The binder covers a broad face of β-strands, rich in methionine and threonine and bordered by loops and short helices, on a DUF4412 domain-containing protein from Planctomycetia. Every structure and binding verdict here comes from computation, not experiment.

The target's sequence: MRNQMFTVTVLVLTASFANAQDTVANPEFTNWSKFPKGTSVVMKISSTAAGMTSETSMTTTLLEVGADKVVVETATAIKANGMEFKTPAMKRDVAKSIPLPKGTKKEDLAGGKPPGTLEEGTETLKVGGVEVKTKWYRFKLEAGGVTTESKMWRSDDVPGMMVKMEATTTGTVASTTKMELVEFKKP

The starting design, a two-helix minibinder of 68 residues: MSKKKKKMKKLLKKLAKLQESQIELMEVSPIAGMAPDDSRKFYKKQFKKLHKKMVKLYEALKKAMEKL

Predicted starting complex, target first:
Amino acid sequence: MRNQMFTVTVLVLTASFANAQDTVANPEFTNWSKFPKGTSVVMKISSTAAGMTSETSMTTTLLEVGADKVVVETATAIKANGMEFKTPAMKRDVAKSIPLPKGTKKEDLAGGKPPGTLEEGTETLKVGGVEVKTKWYRFKLEAGGVTTESKMWRSDDVPGMMVKMEATTTGTVASTTKMELVEFKKP
Amino acid sequence: MSKKKKKMKKLLKKLAKLQESQIELMEVSPIAGMAPDDSRKFYKKQFKKLHKKMVKLYEALKKAMEKL
Repeated sequence: MRNQMFTVTVLVLTASFANAQDTVANPEFTNWSKFPKGTSVVMKISSTAAGMTSETSMTTTLLEVGADKVVVETATAIKANGMEFKTPAMKRDVAKSIPLPKGTKKEDLAGGKPPGTLEEGTETLKVGGVEVKTKWYRFKLEAGGVTTESKMWRSDDVPGMMVKMEATTTGTVASTTKMELVEFKKP
Repeated sequence: MSKKKKKMKKLLKKLAKLQESQIELMEVSPIAGMAPDDSRKFYKKQFKKLHKKMVKLYEALKKAMEKL
């Protein structure tokens, strides 16, 4: 359960002001529930910081599709400097609904974009030989002497929605991260 | 397994967890962009915390690898 602490914490804190009647459909549930049980995705992540590079392979599998939640399971393998670490496969519940952030109207969610968005557009990418139409956002966030410039490609047509992400952090800390959906499989 | 390799595996486990958190923050970012100022400030703070932790982890990994 600790692996899901940021998602629950961010949503709970953004909705700490909301009452129980203000909820919205969870886009992640809506996306995963369109796919058959056993659907899997593989995400590759490359990160560099402090002169050090890691390579990660993250596999997520749809285990259950229910009326009020889906259950996914993630297994991670990470390599750095010849050392490899694998996590046990960890289950995560994806609820049908999430709290609506205070001051947000339901109709506005369809037009949502990341804080600090500078550009947006569309791009067709290949995932495992399959063409995927994406919506992308380029955005910049600044906090406490740290600046991160990111580009994220999303598509409702793939399980998990995230197709690609690139992030560069500068300032008092420096890092780069690239994430790429390598493949997805339906049973 | 040596103590140095054990330390390395602990650090890599923490990095894997932080990478999962990074994905989660990216996934919620469109919703966070629509939130009121207080909620956007919280999102930015979590974003900063994550990146600070990642850099500290990489510094520790580099140090640990220099002794292998």

Would we regret ordering the binder mutant E24I with V28I? In helix 1, E24 rests against the target's T7, while V28 has no steady partner. Not really; predicted binding is about the same. I24 meets the target's T9 and R92, and I28 reaches its V12, but these contacts bring no net gain. The starting design remains the running best.

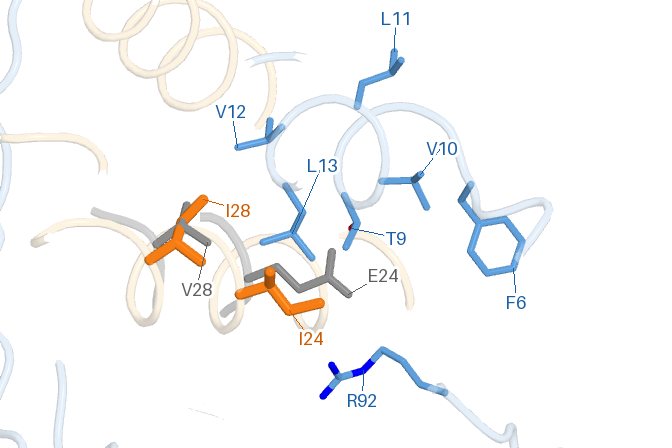
E24I and V28I near target T9, V12 and R92, with old side chains gray, new ones orange and target residues blue. Here and below, any dashes link polar atoms that lie close in one sampled model; a bond that most other predictions lack is treated as absent in the text.

Q22E: keep or toss? This helix 1 glutamine lies against the target's T177 and M179. Toss; modelled binding worsens. Glutamate holds only M179. Since its shape is so similar, the likely cost is placing a charge beside nonpolar methionines.

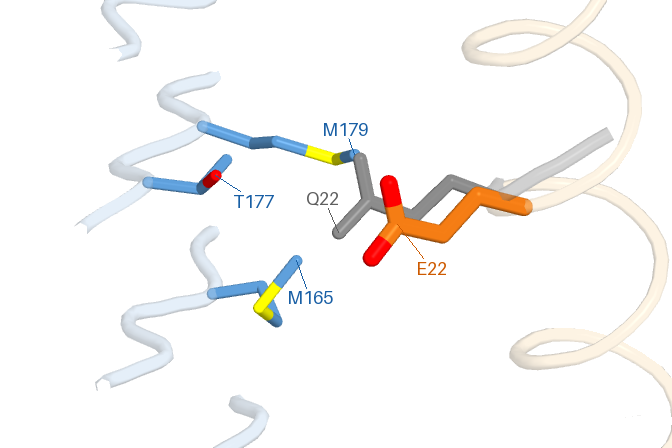
Q22E beside target M165, T177 and M179.

Should M8E with M26R go into affinity maturation? In helix 1, M8 touches the target's M83, and M26 nestles among its F139, M152, M162 and M165. No; predicted binding falls sharply, and the mutant cannot be placed reliably. Burying arginine in that greasy cluster is a plausible cause, though M8E may contribute.

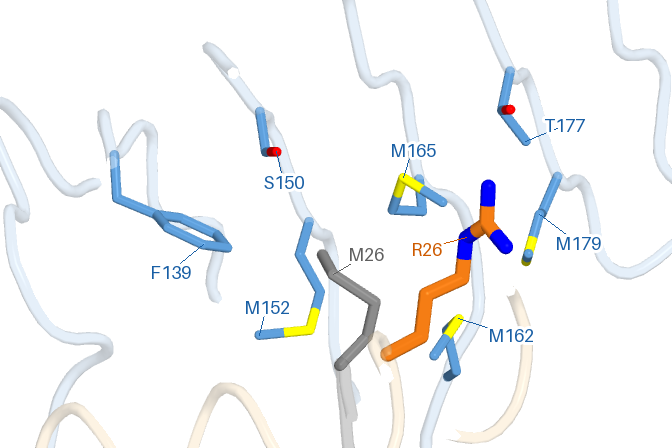
M26R overlaid on the earlier design's pose, among target F139, M152, M162 and M165.

Is S29A likely to gain or lose affinity? This serine, late in helix 1, leans on the target's P114. Likely neither; computed affinity holds, and the running best stands. Alanine touches the same proline, suggesting that the hydroxyl is dispensable.

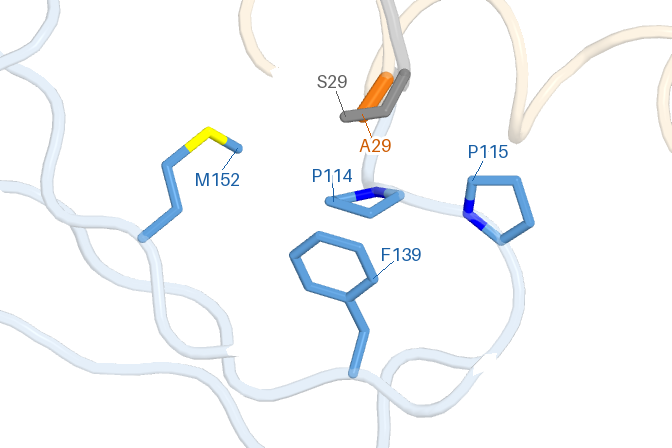
S29A near target P114 and P115.

Is Q19M an order we would regret? Midway along helix 1, Q19 contacts the target's I45 and T56, hydrogen-bonding to the latter. Probably; predicted binding is far worse, with no dependable bound arrangement. Methionine has similar reach but lacks the amide, so the hydrogen bond may well matter.

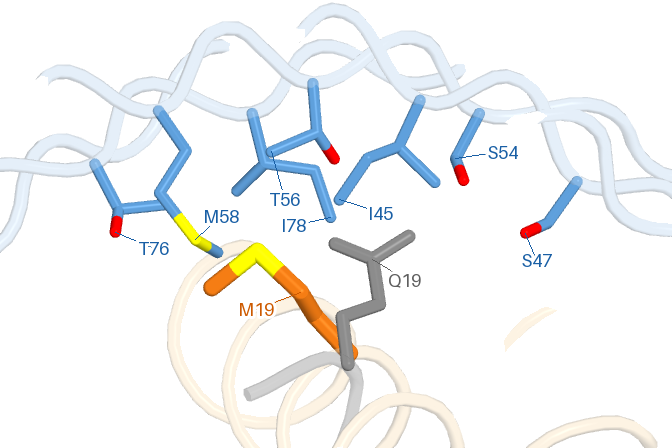
Q19M overlaid on the earlier design's pose, near target I45, T56 and M58.

Do we keep or toss Q22F with P30D? Q22 touches the target's T177 and M179, while P30, near the end of helix 1, fits against its K113, M152 and R154. Toss; modelled binding drops steeply, leaving no trustworthy placement. Phenylalanine may be too bulky, or aspartate may lose proline's snug fit despite the positive charges nearby.

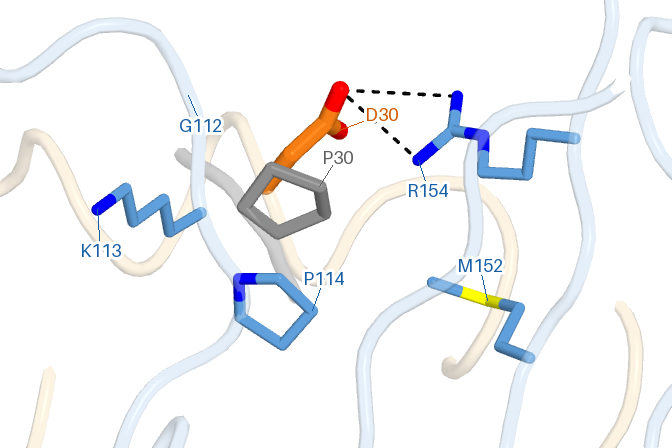
P30D beside target K113, M152 and R154.

Do G33Q and E59H belong in affinity maturation? G33, late in helix 1, grazes the target's K113, P114 and P115, and E59 in helix 2 touches its A50. No; the pair is predicted to undermine binding severely, and no convincing complex emerges. Glutamine could crowd the target's loop, but the histidine cannot be cleared of blame.

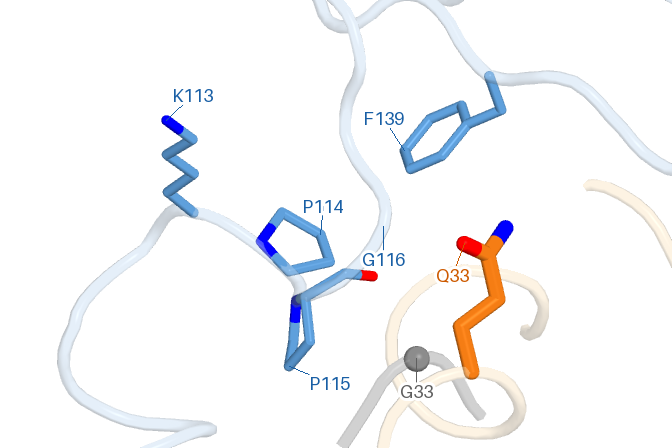
G33Q beside target K113, P114 and P115.

Would S21E gain or lose affinity? This helix 1 serine has no lasting contact with the target. It is predicted to gain. Glutamate reaches the target's V8, and the binder's A32 settles against target P115. Valine is uncharged, so the longer side chain may count for more than its charge. This mutant becomes the running best.

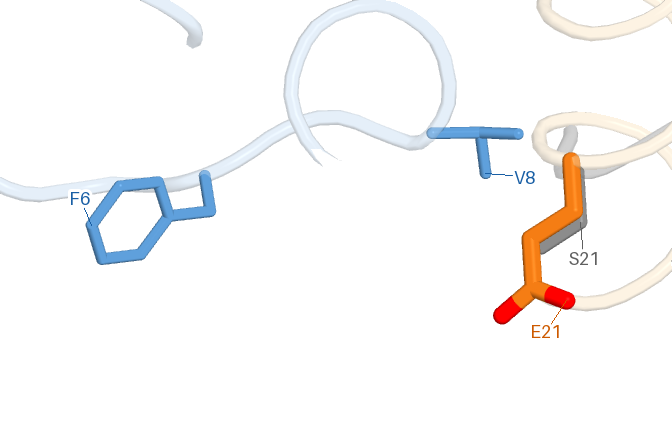
S21E near target F6 and V8.

Would we be sorry to order K9R with K62I? K9 in helix 1 lies on the target's F85, and K62 in helix 2 skims its A50 and M52. Probably; computed binding is much worse. R9 hydrogen-bonds to the backbone of target E84 and I62 touches target A50, but the binder's L12, A16 and Q19 lose their packing against target F85, T76 and T56, respectively. Helix 1 may be less well seated, through either mutation.

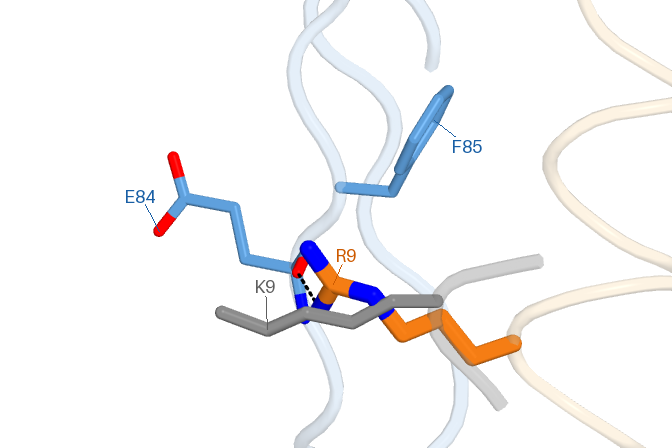
K9R beside target E84 and F85.

E24D with L61H: keep or toss? In the running best, E24 touches the target's T7 and V8, hydrogen-bonds to that valine's backbone and forms a salt bridge with target R92. L61 in helix 2 covers target M52. Toss; predicted binding is far poorer, and the binder's position becomes uncertain. Aspartate may be too short for those bonds, or histidine too polar for the methionine.

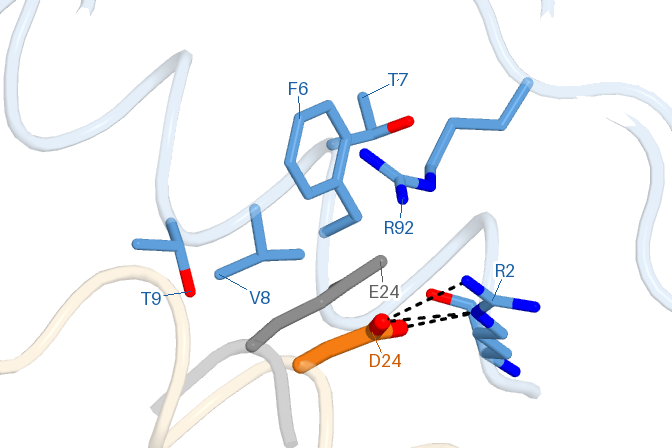
E24D near target T7, V8 and R92.

Should E24Q with F42Y advance to affinity maturation? E24 has those same partners, and F42 in helix 2 rests on the target's V12 and A15. No; modelled binding weakens. Q24 touches target R92 without a salt bridge, and Y42 only brushes V12. Either loss could matter, although the earlier tolerance of E24I alongside V28I suggests that the charge is not always needed.

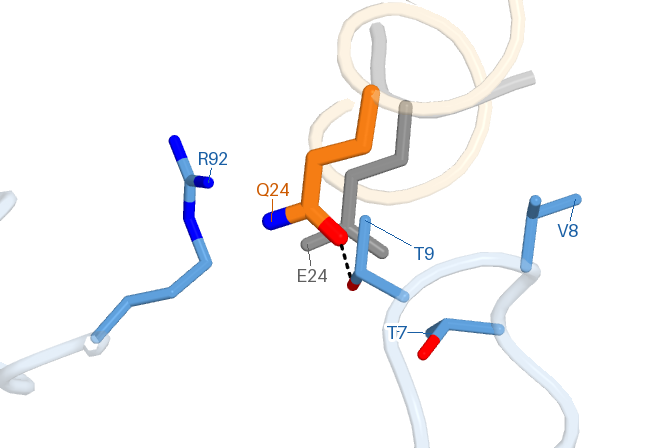
E24Q near target T7, V8, T9 and R92.

Is affinity likely to rise or fall with E20Q and K62R? E20 in helix 1 lies against the target's M58, while K62 lightly touches its A50 and M52. It is predicted to rise. R62 hydrogen-bonds to the backbone of A50 and presses against M52, while Q20 only grazes target M58, T74 and R92. Arginine's new bond is a tempting explanation, but neither mutation is tested alone. Both join the running best.

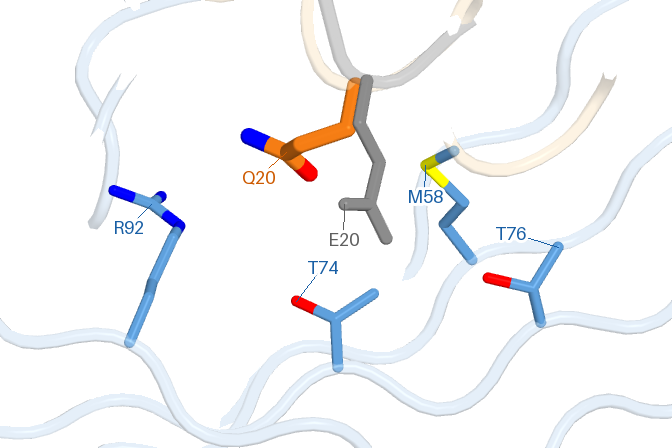
E20Q near target M58, T74 and R92.

Would ordering Q22I with K52R bring regret? Q22 now contacts the target's M165 and M179, and K52 in helix 2 meets its V173. Not really; expected binding hardly moves, and neither mutation is carried forward. R52 keeps V173, while I22 scarcely reaches M179. That fits the idea that Q22E suffers more from its charge than from lost packing.

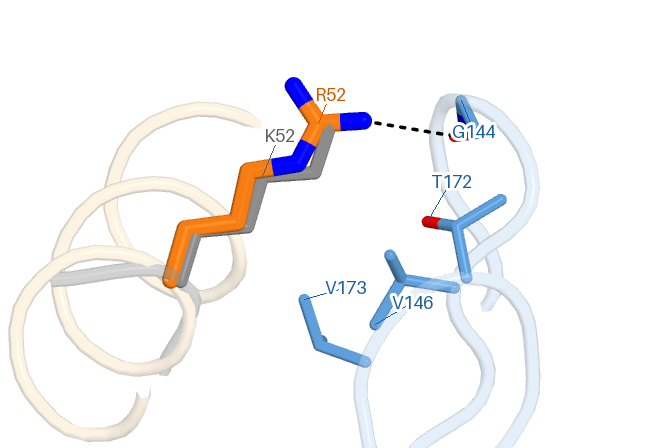
K52R near target V146 and V173.

Keep or toss F47M with Y58F? In helix 2, F47 sits on the target's L141 and T148, and Y58 spans its S47, A49, M52 and S54, hydrogen-bonding to S54. Keep; predicted binding improves, and both enter the running best. M47 retains L141, F58 gives up the hydrogen bond but adds target T53, and the binder's H51 now touches target T148 and hydrogen-bonds to T169. Perhaps the flexible methionine makes room for H51, though the credit cannot be divided.

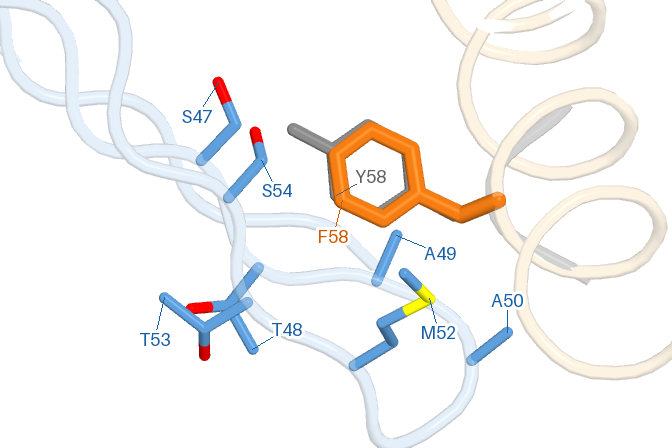
Y58F among target S47, A49, M52, T53 and S54.

Do E27M and M34N stand to gain or lose affinity? In helix 1, E27 sits near the target's like-charged E28 and makes a backbone hydrogen bond to its R154, while M34 touches its D108, L109 and G112. Likely neither; computed affinity holds, so the running best stays. M27 removes the charge and keeps the bond, and N34 hydrogen-bonds to the backbones of target D108 and A110. The contacts do not explain why no gain follows.

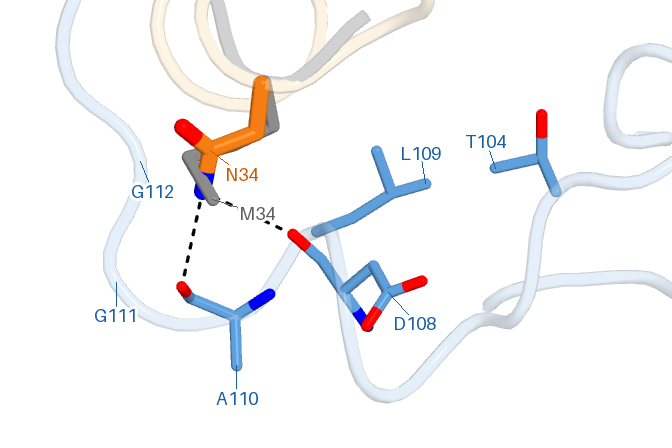
M34N near target D108, L109, A110 and G112.

The best design overall carries E20Q, S21E, F47M, Y58F and K62R, and is predicted to bind far better than the start.

Its sequence: MSKKKKKMKKLLKKLAKLQQEQIELMEVSPIAGMAPDDSRKFYKKQMKKLHKKMVKLFEALRKAMEKL

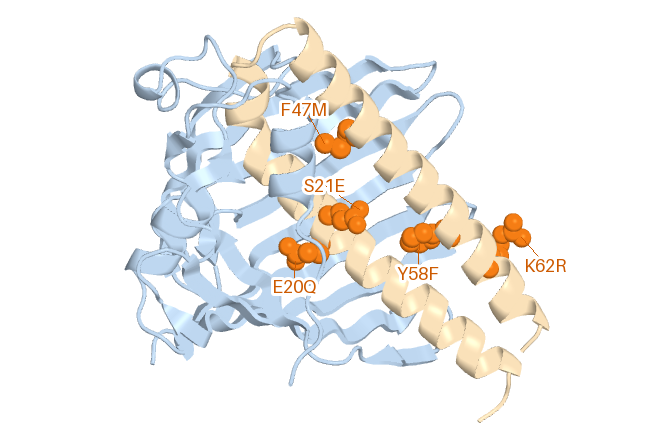
The final complex, with the target pale blue, the binder pale orange and side chains changed from the start as orange spheres.

What, then, does this target want? Along binder helix 1, the predictions favor nonpolar side chains on the strands, with L12 against target I78 and F85 and M26 in the methionine-rich cluster. They also favor a hydrogen-bonding glutamine at binder position 19, glutamate at 21 and an uncharged residue at 22. Serine or alanine serves at 29. On the less certain evidence of paired mutations, the binder's K9, E24, P30 and G33 are worth preserving.

Along helix 2, the predictions favor M47 together with F58, an H51 that reaches target T169, and an R62 bonded to the target's backbone, accompanied by Q20 in helix 1. They argue against putting charge into the methionine-rich patch or removing the amide at 19 and, more tentatively, against crowding the target's K113–P115 loop or making the binder's nonpolar contacts at 8, 42 and 61 more polar.